Designing an antibody Fv against a DUF2218 protein

The target, a DUF2218 domain-containing protein from Roseobacteraceae: MRADTTAQGVADTKMASRYLQQLCKHWSHKAETAFDAEKGTIVFESGESVSLKAAFDQLHVEVTTKDSAGLDPFCKVVAEHLERFGFREDFSVTWQTV

The starting Fv, numbered sequentially along each chain: VH: QVQLQESGPGLVKPSETLSLTCTVSGGSISSSLFDWGWIRQPPGKGLEWIGSIESMGFPQYNPSLKSRVTISVDTSKNQFSLKMNSMTAADTAVYYCARTGSGRKTENRRLAFGYLAYWGQGTLVTVSS VL: QSALTQPPSVSGAPGQRVAISCTGSSADVEDGDYIHWYQQLPRTAPKLLIYGDSKRPSGVPDRFSGSQSGTSASLVITGLQPEDEADYFCQSYDIDDERYVFGTGTKVTVL

Every structure and outcome here was a computer prediction, with nothing measured at the bench.

The first variant put glutamine in place of heavy-chain Glu54, which hydrogen-bonded to target His26 and His81, and glutamate in place of light-chain Asp96, which formed salt bridges with target Arg18 and Arg88. It was far inferior by the score. No reliable binding arrangement emerged, and either swap could have been responsible.

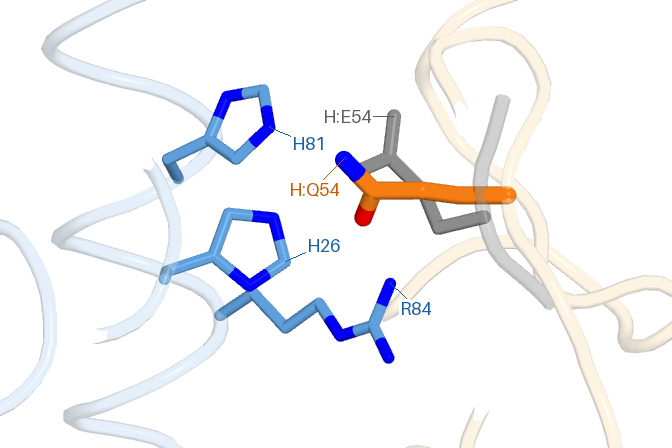
Heavy-chain Gln54 (orange) and the old glutamate (gray) near target His26, His81 and Arg84 (blue), with the variant overlaid on the parent's pose. These views use one predicted model apiece and draw its polar contacts as dashes; some don't hold up in repeat predictions, and the text doesn't count them.

Serine in place of heavy-chain Glu54 then changed that histidine contact alone. This too scored as far inferior, and its placement was uncertain. Since glutamine had kept the length, the two variants together suggested that the negative charge mattered, plausibly because target Arg84 lay nearby.

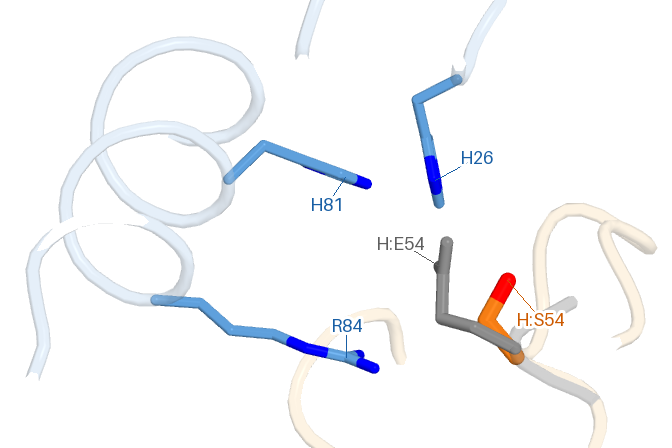
Heavy-chain Ser54 near target His26, His81 and Arg84, overlaid on the parent's pose.

Next came arginine in place of heavy-chain Phe113, which rested against target Arg84, and leucine in place of light-chain Ile95, which touched target Arg84, Phe85 and Phe87 and made a backbone hydrogen bond to Gln22. The score fell far below the parent's, with no dependable pose. Arginine beside arginine may have been repulsive, though leucine's different branching could also have hurt.

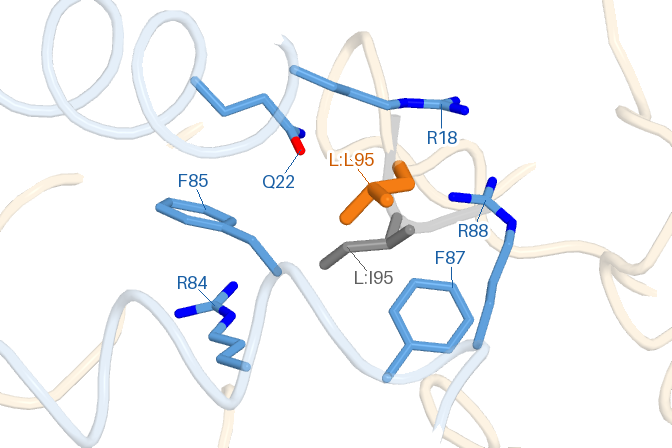
Leucine replacing light-chain Ile95, with target Arg18, Gln22, Arg84, Phe85, Phe87 and Arg88.

Isoleucine in place of heavy-chain Phe113, the same Arg84 contact, was paired with glutamate in place of light-chain Asp31, which grazed target Arg88. Superior by the score, this variant became the parent. Ile113 reached both Arg84 and Phe87, while Glu31 still only brushed Arg88. In the light chain, Tyr34 replaced Tyr93 against Phe87, and Asp96 gave up Arg88 and took over the Gln22 bond from Ile95. A compact hydrophobe may have fitted this patch better, but the swaps were not separated.

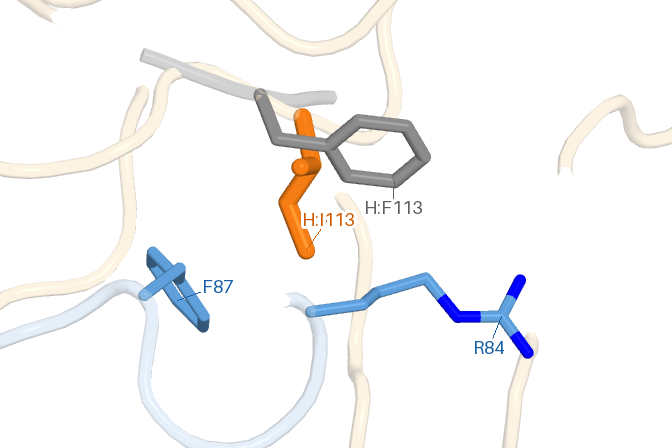
Isoleucine replacing heavy-chain Phe113 beside target Arg84 and Phe87.

Another variant had arginine in place of heavy-chain Leu33, leucine in place of heavy-chain Glu54 and glutamate in place of light-chain Asp96. On the target, Leu33 had touched Glu80 and His81, Glu54 had engaged His26, His81 and Arg84, and Asp96 had held Arg18 and Gln22. The result was far inferior and could not be placed confidently. Losing the Glu54 charge was again a plausible cause.

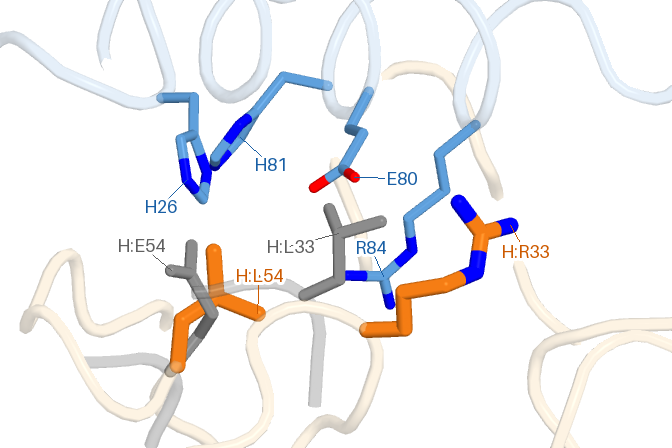
Heavy-chain Leu54 and Arg33 with target His26, Glu80, His81 and Arg84.

Arginine in place of heavy-chain Phe34 and proline in place of heavy-chain Thr106 changed residues with no lasting target contact. They came with arginine in place of light-chain Glu30, a salt-bridge partner of target Arg18 and Arg88. The score judged this superior, and all three were kept. Arg34 and Pro106 stayed off the target, and Arg30 merely skimmed Arg88. However, heavy-chain Ser31 gained a backbone hydrogen bond to target Lys76, and heavy-chain Arg104 engaged target Glu83 and the Phe91 backbone. The benefit may have come indirectly, through loop shape.

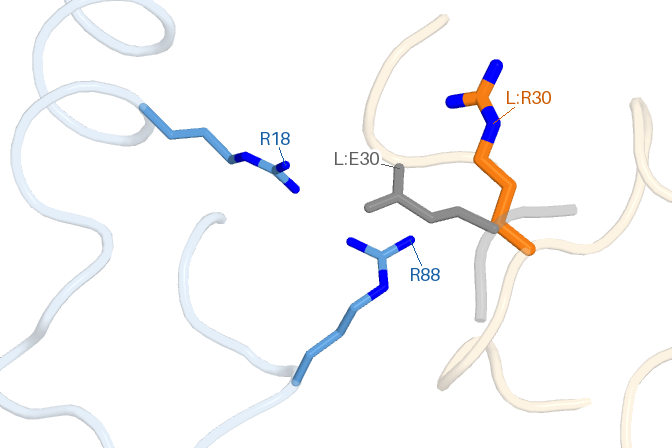
Arginine replacing light-chain Glu30 near target Arg18 and Arg88.

Lysine in place of light-chain Glu98 reversed the charge of a residue hydrogen-bonded to target His26. By the score, it was far inferior. Lysine kept that bond, so the contacts did not explain the drop, though the positive charge may have been unwelcome.

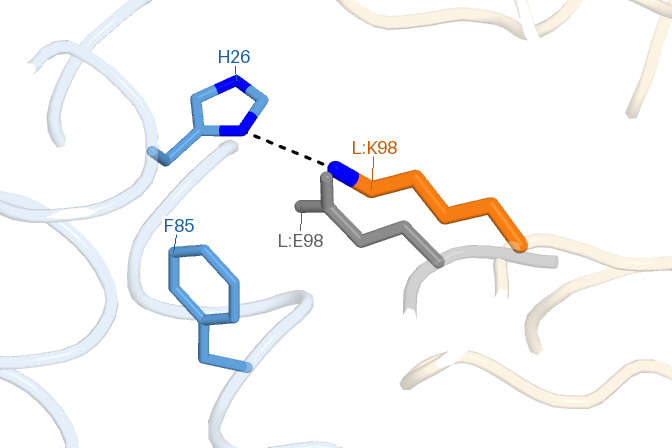
Lysine replacing light-chain Glu98 near target His26 and Phe85.

In the heavy chain, aspartate went in place of Ser32, which brushed target Lys76 and Glu80, and in place of Ser102, which had no stable contact. Phenylalanine also returned in place of Ile113, which touched target Arg84 and Phe87. The combination proved far inferior. Asp32 sat close to the like-charged Glu80, Asp102 stayed clear, and Phe113 missed Phe87. Hydrogen bonds from heavy-chain Ser31, Leu33 and Arg104 vanished. Repulsion and poorer packing may both have contributed.

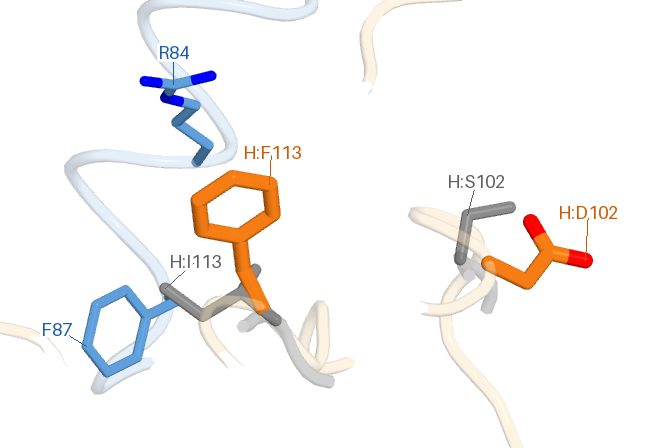
Heavy-chain Phe113 and Asp102, with target Arg84 and Phe87.

Serine in place of heavy-chain Gly57 added a side chain where there had been only a glancing contact with target Lys30. It scored as far inferior to the parent. Ser57 touched target His26 and hydrogen-bonded to its backbone, but heavy-chain Met56 left target Trp27, and heavy-chain Ser31 and Leu33 lost their backbone bonds. Light-chain Arg30 also came near the like-charged target Arg18. Glycine's small size or flexibility probably let the loops seat properly.

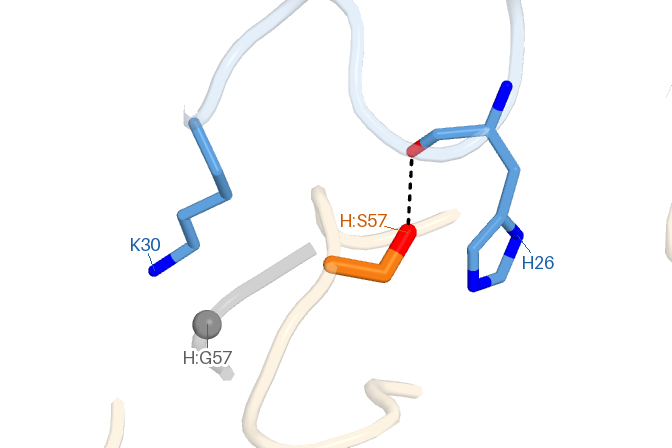
Serine replacing heavy-chain Gly57 near target His26 and Lys30, with the parent overlaid on the new pose.

Tryptophan in place of heavy-chain Arg104 and histidine in place of heavy-chain Arg109 altered the salt-bridge partners of target Glu83 and Asp90, respectively. The score was far inferior, and no trustworthy pose was found. This acidic stretch likely needed positive partners, although neither arginine was tested alone.

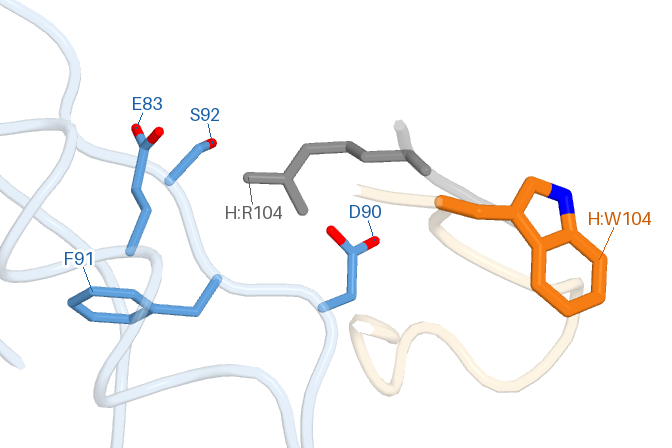
Heavy-chain Trp104 near target Glu83, Asp90, Phe91 and Ser92, overlaid on the parent's pose.

Valine in place of heavy-chain Phe58 removed a ring lying against target Trp27 and Lys30. This swap was superior by the score and was carried forward. Val58 settled against target His26, as did heavy-chain Glu54, suggesting that the smaller side chain let the loop approach that histidine more closely.

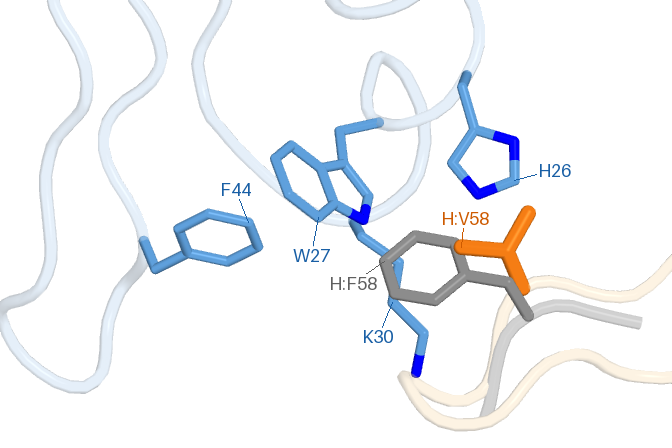
Valine replacing heavy-chain Phe58, with target His26, Trp27, Lys30 and Phe44.

Proline then went in place of heavy-chain Ser31, whose backbone hydrogen-bonded to target Lys76. The variant came out far inferior. Pro31 made no lasting contact, heavy-chain Leu33 lost its bond to target Glu80, and heavy-chain Glu54 and Val58 no longer packed against His26. Proline restricts the backbone and lacks an amide hydrogen, either of which could have unsettled the loop.

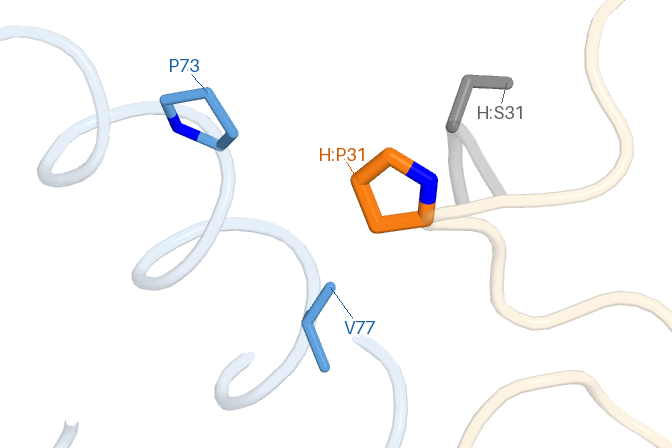
Proline replacing heavy-chain Ser31 near target Pro73 and Val77, with the parent overlaid on the new pose.

In the light chain, leucine in place of Asp33, which paired with target Arg88, accompanied isoleucine in place of Tyr93, which hydrogen-bonded to target Arg84. The score rated this inferior. Leu33 touched target Phe87 while light-chain Tyr34 left it, Ile93 found no steady partner, and heavy-chain Arg110 lost its bond to the Arg88 backbone. Hydrophobic side chains apparently could not make up for the polar contacts with these arginines.

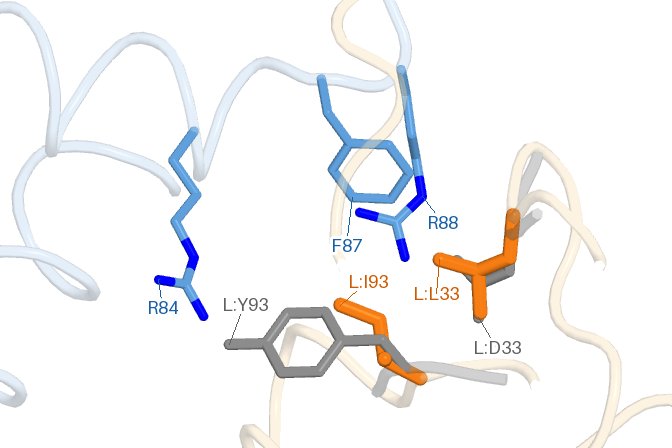
Light-chain Leu33 and Ile93 with target Arg84, Phe87 and Arg88.

Phenylalanine in place of heavy-chain Val58, which touched target His26, was combined with serine in place of heavy-chain Asn108, which grazed target Asp90. The pair was inferior by the score. Phe58 returned to Trp27 and Lys30, while Ser108 remained marginal. This fitted the earlier preference for valine, though serine may have contributed.

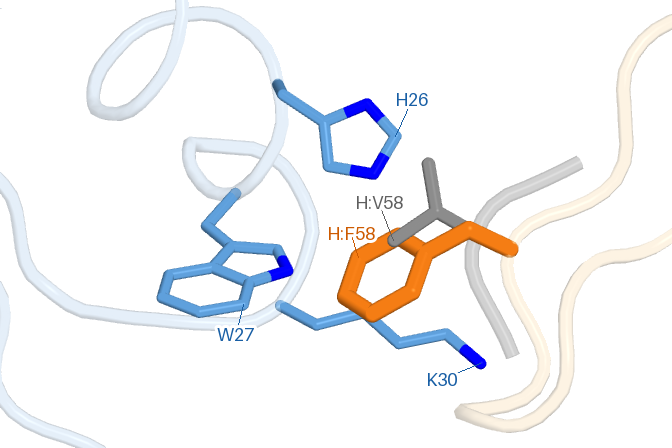
Phenylalanine replacing heavy-chain Val58 near target His26, Trp27 and Lys30.

Valine in place of heavy-chain Leu33 shortened a residue that lay against target Glu80, His81 and Arg84. It scored as inferior. Val33 kept its backbone bond to Glu80 and its His81 contact but missed Arg84, while heavy-chain Ser31 and Val58 lost their contacts. Leucine's extra reach seemed useful along this helix.

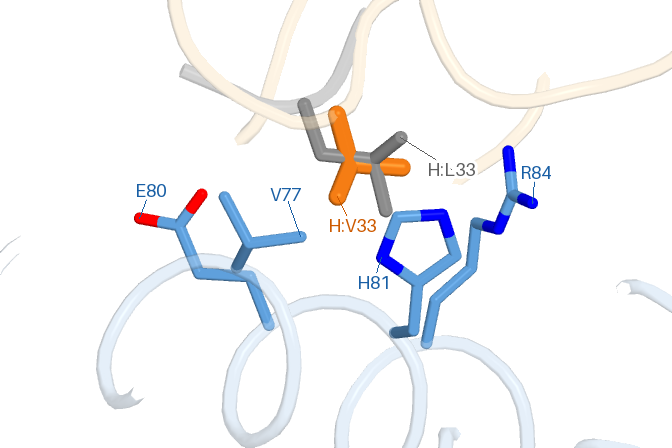
Valine replacing heavy-chain Leu33, with target Val77, Glu80, His81 and Arg84.

Arginine in place of heavy-chain Ser32 enlarged a residue that lightly touched target Lys76 and Glu80. The score found it far inferior. Arg32 formed a salt bridge with Glu80 and touched Val77, but pressed against the like-charged Lys76, and heavy-chain Ser31 and Leu33 lost their backbone bonds. Those bonds had also gone in the aspartate variant, suggesting that a spot between opposite charges suited a small neutral residue.

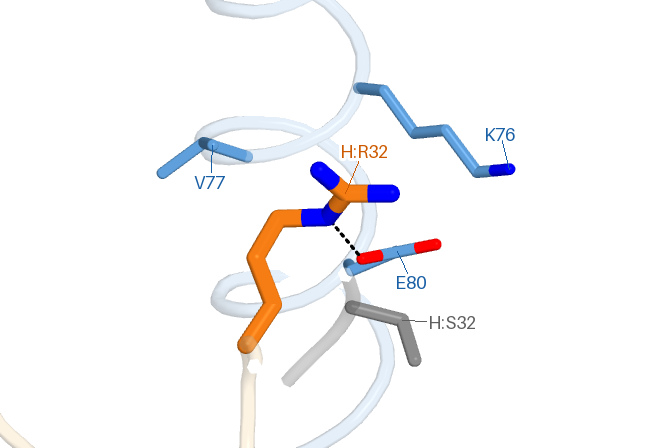
Arginine replacing heavy-chain Ser32 near target Lys76, Val77 and Glu80.

The best design was the variant that introduced Val58. It also carried heavy-chain Arg34, Pro106 and Ile113 and light-chain Arg30 and Glu31. It was far superior to the start by the score, with a confidently predicted interface.

Its sequences: VH: QVQLQESGPGLVKPSETLSLTCTVSGGSISSSLRDWGWIRQPPGKGLEWIGSIESMGVPQYNPSLKSRVTISVDTSKNQFSLKMNSMTAADTAVYYCARTGSGRKPENRRLAIGYLAYWGQGTLVTVSS VL: QSALTQPPSVSGAPGQRVAISCTGSSADVREGDYIHWYQQLPRTAPKLLIYGDSKRPSGVPDRFSGSQSGTSASLVITGLQPEDEADYFCQSYDIDDERYVFGTGTKVTVL

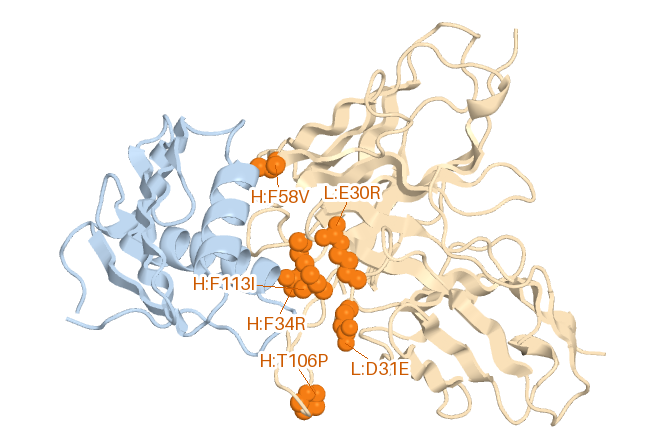
The final complex, with the target pale blue, the binder pale orange and side chains changed from the start as orange spheres.

Overall, the predictions favored matching the target's charges. Its Arg84 and Arg88 took acidic or polar partners, namely heavy-chain Asp35 and light-chain Asp33 and Tyr93. Its Glu83 and Asp90 took heavy-chain Arg104 and Arg109, with Arg110 holding the Arg88 backbone. Target His26 and His81 favored glutamate at heavy-chain 54, and His26 also at light-chain 98.

For packing, the predictions favored aliphatic side chains of the appropriate size: heavy-chain Leu33 along target Glu80, His81 and Arg84, heavy-chain Val58 against His26, and probably heavy-chain Ile113 and light-chain Ile95 around Arg84 and Phe87. Heavy-chain Met56 covered target Trp27, Phe44 and Val77. The changes to avoid were removing the glutamates facing His26, proline at heavy-chain 31, a charge at heavy-chain 32 and even a small side chain at heavy-chain 57. A new local contact was a poor trade in these predictions when it cost the backbone hydrogen bonds from heavy-chain Ser31 and Leu33 to target Lys76 and Glu80.